# Editing a minibinder against a Varibaculum DUF2017 protein

The starting design is an 81-residue minibinder that lays its first helix and a long loop against a DUF2017 domain-containing protein from Varibaculum.

Target: MNTSPDLSSTQLSLRLAVSSLEKDVAQLGWDQSPSLFALVPTQAIFPQLEAEMEPTQAEQLRAALSENPQHLTAVLQDHLPPADLMETLAHLVFGEDVAGVAVAMERFLVSPQADAEAPTDPKEREKFLLAHPSRQDVRIVAAATRDGNTWCASRARSEDSDDMVAQGDNIVPELLEVLKAMLVSDAELAELTSEPGSEADS

Starting design: MSEKREMTPEEKERAALRFALVKRELARVRGEPYPYAGMTKEEKLKAIEEEGIEYEKYDFSLEDGVLKKVIEFLKGKKPEQ

Binder helix 1 rests on the target helices around A90 and M182. The loop pairs its backbone with target H91, V93 and G95, and helix 3 reaches target D24. All structures and binding effects here come from computation, not measurement. Each step edits the working design, the best binder so far.

## Step 1: K57M/L67V

Loop residue K57 rests on target V93, while L67 in helix 3 has no stable contact. K57M/L67V is a predicted gain for binding and is kept.

M57 stays on V93, V67 nestles against target Q48, L49 and E52, and binder V66 and K69 join the interface. The smaller valine may let helix 3 settle closer, though neither edit is tested alone.

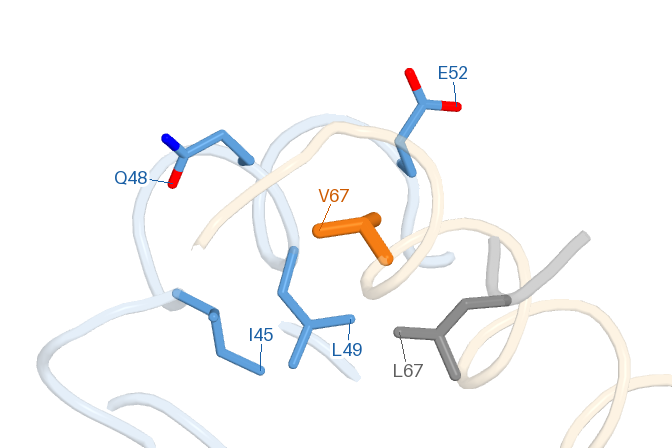
L67V beside target I45, Q48, L49 and E52 (blue), with the old side chain gray, the new orange, and the old binder overlaid on the new pose. The close-ups each come from a single predicted structure, whose polar contacts are dashed; some don't hold up in repeat predictions, and the text doesn't count them.

## Step 2: R18G/V70L

R18 in helix 1 forms a salt bridge with target D186 and hydrogen-bonds to the M182 and V184 backbone. V70 in helix 3 touches target L49, T73 and V75. After R18G/V70L, predicted affinity is lower, so the working design stands.

L70 retains those partners, but G18 only grazes target L189. Losing arginine's polar bonds is the likelier cause.

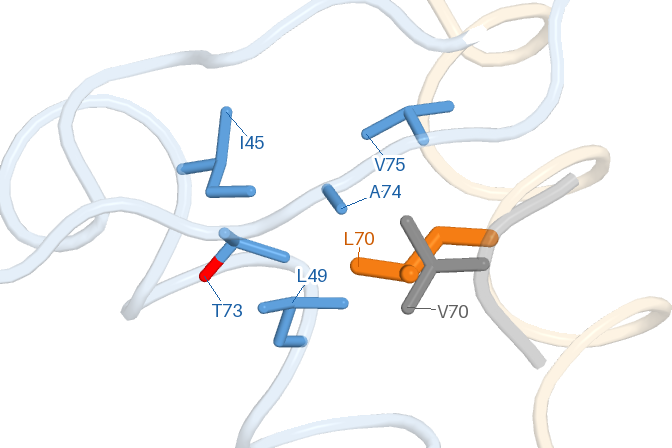
V70L beside target L49, T73 and V75.

## Step 3: R14E/F19P/Y55F/Y58I

In helix 1, R14 pairs with target D186 and F19 covers target A90 and H91. In the loop, Y55 touches target H91 and V93, while Y58 lies among target L36, Q77, L92 and F94, hydrogen-bonding to D78. The computed binding call is a large loss, and the edits are dropped.

E14 faces a like charge, P19 and F55 make little contact, and I58 loses L36 and D78. Repulsion, a proline-distorted helix and an underfilled pocket may all contribute.

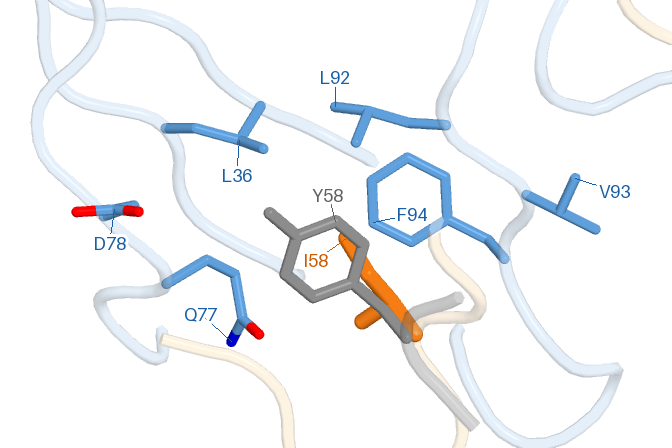
Y58I among target L36, Q77, D78, L92 and F94.

## Step 4: Y55F/F60N/K69R

Y55 touches target H91 and V93, loop residue F60 covers target A38, V40, V75, Q77 and V98, and K69 in helix 3 meets target V75. Per the model, Y55F/F60N/K69R probably enhances recognition, and it carries forward.

F55 keeps H91, R69 makes only glancing contact, and N60 hydrogen-bonds to Q77 while touching V98. A short amide may suit this partly polar site better than a ring.

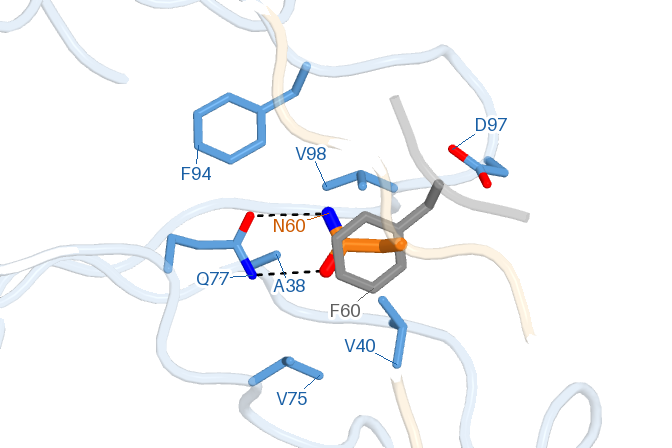
F60N near target V40, Q77, D97 and V98.

## Step 5: A15V/N60W/L62V/V67L

A15 in helix 1 grazes target V93, and N60 bonds to target Q77. Loop residue L62 touches target I45 and Q48, and V67 meets target Q48, L49 and E52. Should these edits be made, recognition is expected to deteriorate sharply, so they are discarded.

V15 and W60 gain packing, but the Q77 hydrogen bond disappears, V62 disengages and L67 retains only Q48. These losses probably outweigh the added nonpolar contact.

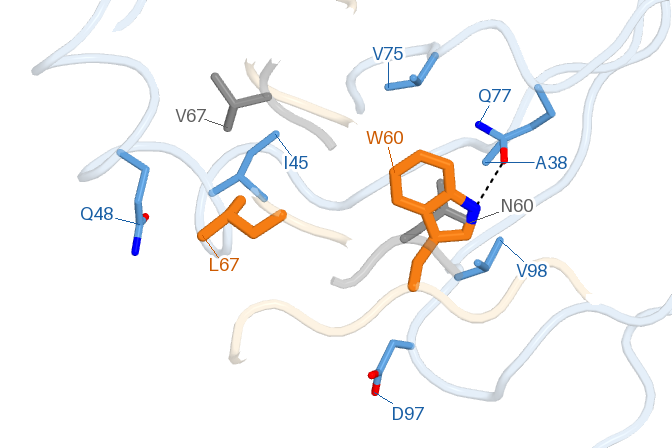
N60W/V67L near target A38, Q48, V75, Q77 and V98.

## Step 6: R14F/L74F/E80R

R14 pairs with target D186. In helix 3, L74 brushes target D24 and M53, and E80 has no stable partner. R14F/L74F/E80R is predicted to be roughly binding-neutral and is not adopted.

F14 lies on target D186, L189 and A190, F74 meets M53, and R80 stays free. Either the salt bridge is dispensable or new packing offsets its loss.

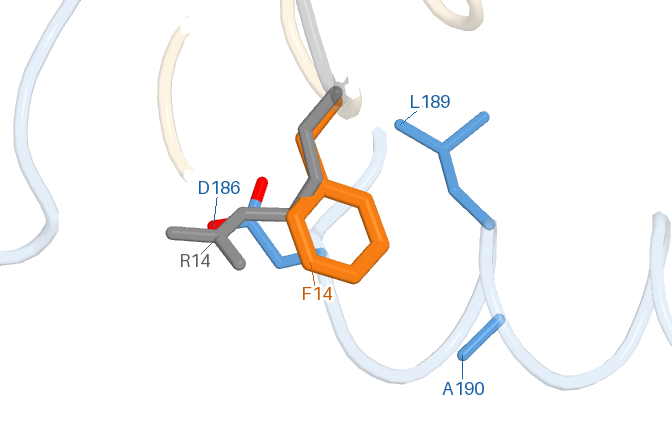
R14F beside target D186, L189 and A190.

## Step 7: F19R/N60R/K78Y

F19 covers target A90 and H91, N60 bonds to target Q77, and K78 in helix 3 skims target L28. After F19R/N60R/K78Y, modelled affinity is much lower, and the working design stays.

R19 bonds to target E87 and H91, R60 shifts to target V40 and D97, and Y78 reaches target Q57. These contacts apparently cannot replace the aromatic packing and the Q77 bond.

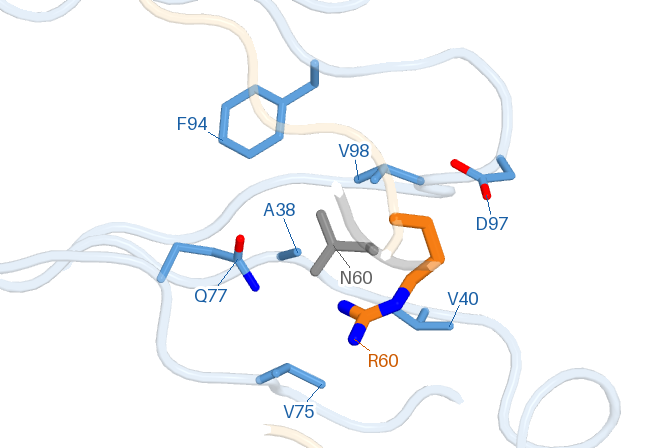
N60R near target V40, Q77 and D97.

## Step 8: R14Q/V22I/E63P/P79E

R14 pairs with target D186, and V22 in helix 1 touches target A90, A181 and M182. E63 and P79, at opposite ends of helix 3, lack stable contacts. The computed binding call is a gain, and all four edits are kept.

Q14 touches D186 without a salt bridge, I22 adds target V178, P63 meets target Q48, and E79 stays free. Isoleucine may fill the nonpolar hollow better, and proline often suits a helix's start, but their contributions cannot be separated.

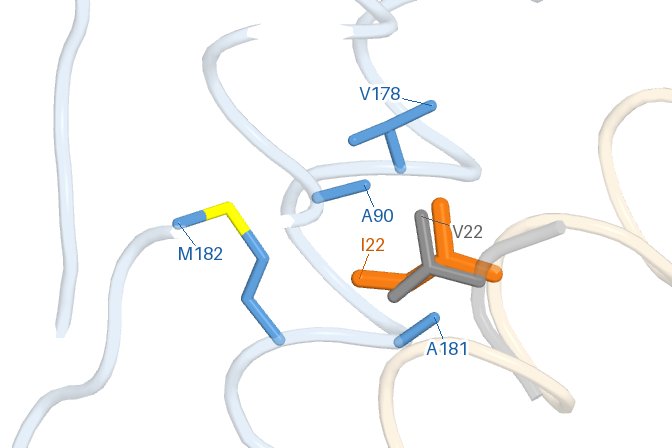
V22I among target A90, V178, A181 and M182.

## Step 9: G38Q/E56N/N60R/L74R

Loop residue G38 has no stable contact, while E56 pairs with the target backbone near the like-charged D78. N60 bonds to target Q77 and D97, and L74 brushes target D24 and M53. Per the model, these edits probably impair recognition severely, and they are dropped.

Q38 and R74 remain peripheral, and N56 keeps the backbone pairing without the repulsion. R60 loses the hydrogen bonds of N60, making it the main suspect, even though binder R69 now bonds to Q77.

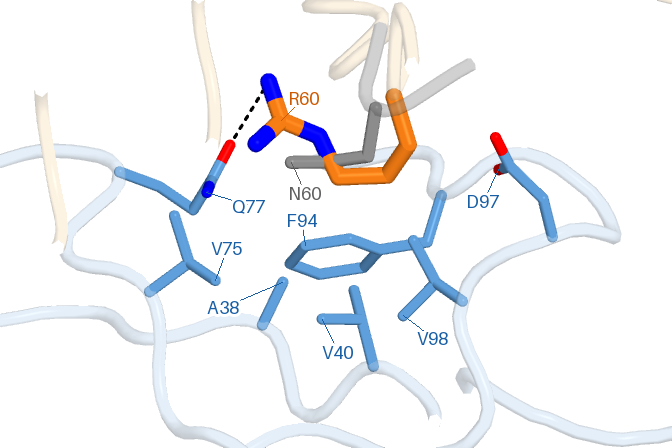
N60R beside target V40, Q77, D97 and V98.

## Step 10: Y58F/D64L/I71P

Y58 hydrogen-bonds to target D78. In helix 3, D64 grazes target Q48 and I71 rests on target E52 and M53. Should Y58F/D64L/I71P be made, predicted recognition will deteriorate greatly, so it is set aside.

L64 gains packing on Q48, but F58 loses D78 and P71 disengages. The missing hydroxyl and a mid-helix proline are both plausible causes.

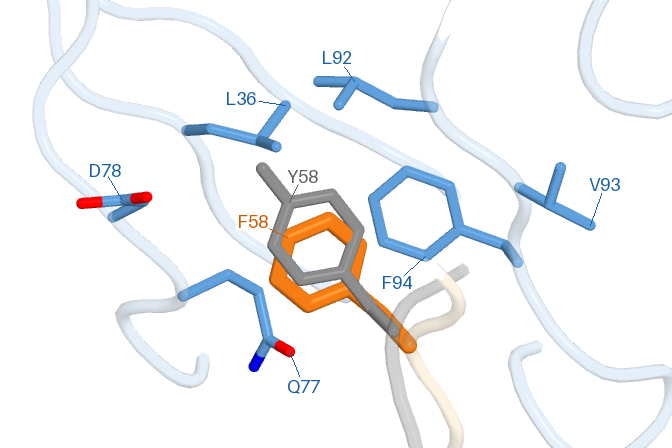
Y58F among target L36, Q77, D78, L92 and F94.

## Step 11: R18I/L26M/G38N/V67Q

R18 bonds to target V184 and D186, and L26 in helix 1 touches target M86, E174 and V178. G38 is free, and V67 sits among target I45, Q48, L49 and E52. The combination is a large predicted loss for binding and is rejected.

The variant cannot be placed reliably, so its contacts offer no explanation. Removing arginine's bonds and making position 67 polar are reasonable suspects.

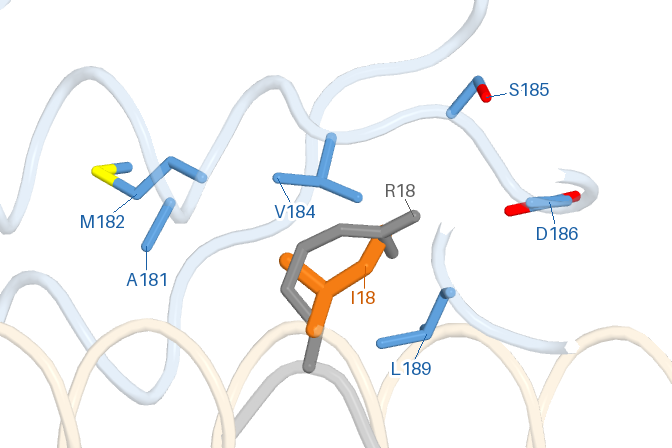
R18I near target M182, V184, D186 and L189, with the variant overlaid on the earlier pose.

## Step 12: M57V/D59H/V67N

M57 touches target V93, loop residue D59 lies near the like-charged target D97, and V67 occupies the patch around target L49. After M57V/D59H/V67N, computed affinity is far lower, and nothing carries forward.

V57 keeps V93, H59 makes faint contacts, and N67 merely skims target E52. Binder N60 also loses its bond to target Q77. A polar residue at 67 probably loosens helix 3.

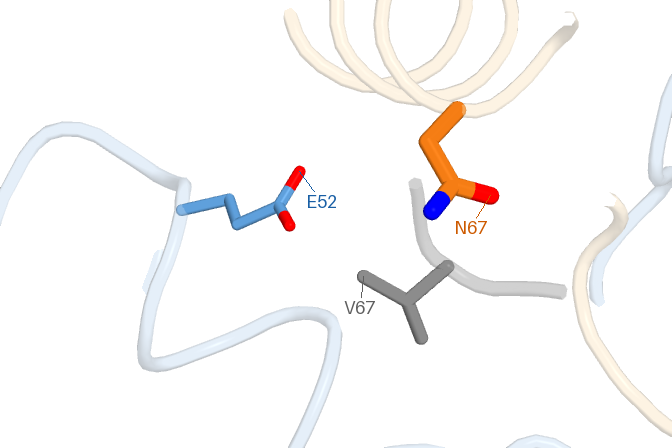
V67N beside target E52, with the old binder overlaid on the new pose.

## Step 13: V29H/F73M

V29 in helix 1 touches target E174 and E177, and F73 in helix 3 covers target L21, D24, L28 and F37. The computed binding call is essentially no change, so the working design remains.

H29 meets target P173 and E174, while M73 keeps only F37. New contacts, including a salt bridge from binder R30 to target E87, may compensate.

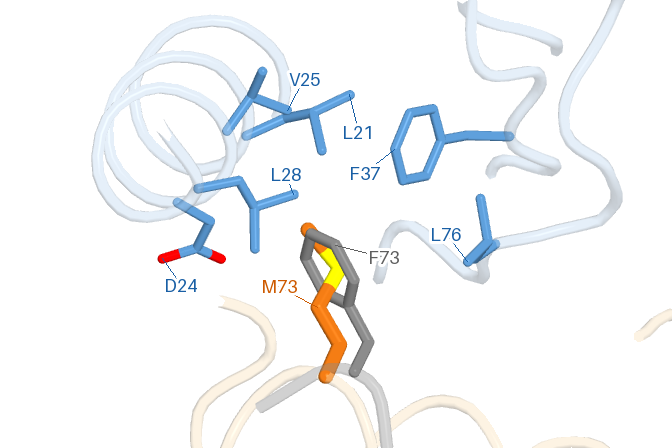
F73M near target L21, D24, L28 and F37.

## Step 14: L17W/R18M

L17 in helix 1 rests on target L189, and R18 bonds to target V184 and D186. Per the model, L17W/R18M probably impairs recognition greatly, and it is discarded.

No dependable placement emerges. Methionine cannot reproduce arginine's polar bonds and tryptophan may crowd the site, but both explanations are conjecture.

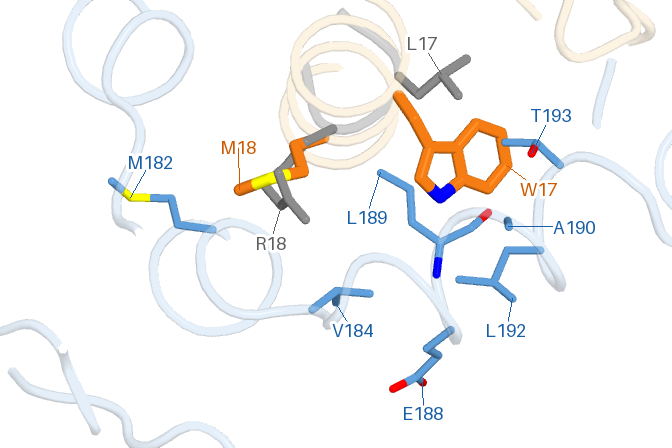
L17W/R18M near target M182, V184, L189 and L192, with the variant overlaid on the earlier pose.

## Step 15: K23Y/D64N/E80V

K23 in helix 1 forms a salt bridge with target E87, D64 grazes target Q48, and E80 touches target L28. Should these edits be made, recognition is expected to continue largely unaltered. They are not kept.

Y23 leans on target A90, while N64 and V80 make little contact. Binder R30 takes over the E87 bridge, perhaps cancelling the loss.

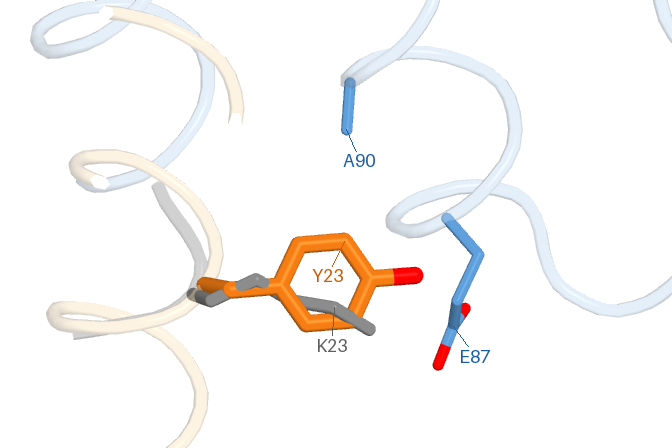
K23Y beside target E87 and A90.

## Step 16: N60M/F73Y

N60 bonds to target Q77 and D97, and F73 covers target L21, D24, L28 and F37. N60M/F73Y is a predicted loss for binding and is dropped.

M60 lies against target A38, V75 and V98 without those hydrogen bonds, and Y73 retains only D24 and F37. Since step 13 tolerates reduced packing at 73, N60M is the likelier cause.

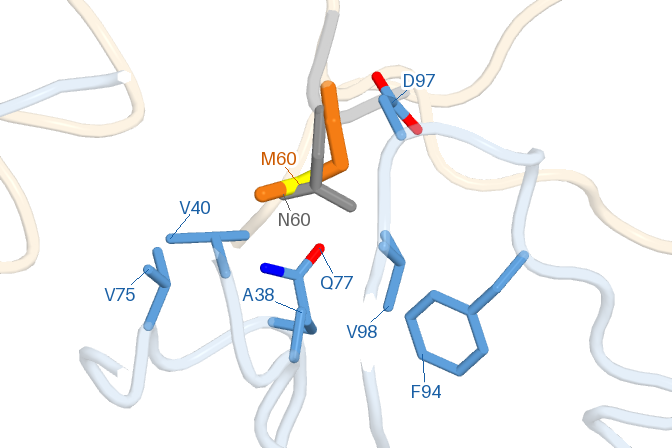
N60M near target A38, V75, Q77 and V98.

## What the target wants

The best design carries R14Q/V22I/Y55F/K57M/F60N/E63P/L67V/K69R/P79E and is predicted to bind far better than the start, with a confidently modelled interface.

Final design: MSEKREMTPEEKEQAALRFALIKRELARVRGEPYPYAGMTKEEKLKAIEEEGIEFEMYDNSLPDGVVKRVIEFLKGKKEEQ

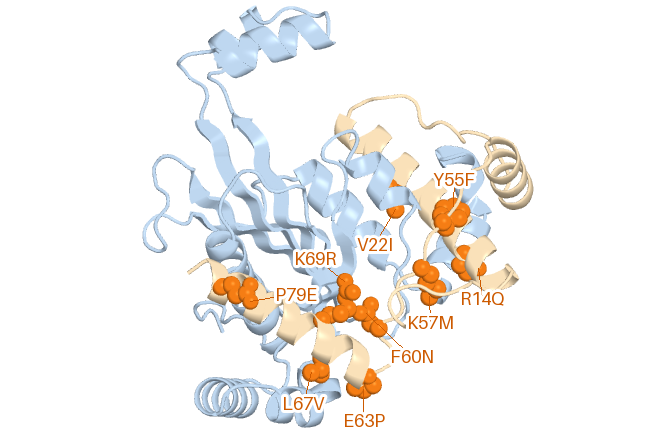
The final complex, with the target pale blue, the binder pale orange and side chains that differ from the start as orange spheres.

Because the edits come in groups, preferences at single positions are inferences. In helix 1, the predictions favor arginine at 18 to engage target D186 and the V184 backbone. Nonpolar residues at 19, 21, 22 and 26 cover the surface around target A90, V178 and L189.

In the loop, they favor backbone pairing with target H91 and V93, tyrosine at 58 to reach target D78, and asparagine at 60 to bond with target Q77. In helix 3, they favor compact valine at 67, with aliphatic residues at 70 and 71 against target L49 and M53.

Binder positions 14, 23, 29 and 73 appear more tolerant. The predictions argue against replacing R18, placing bulky residues at 60, making 67 larger or polar, and putting proline in the middle of a contacting helix.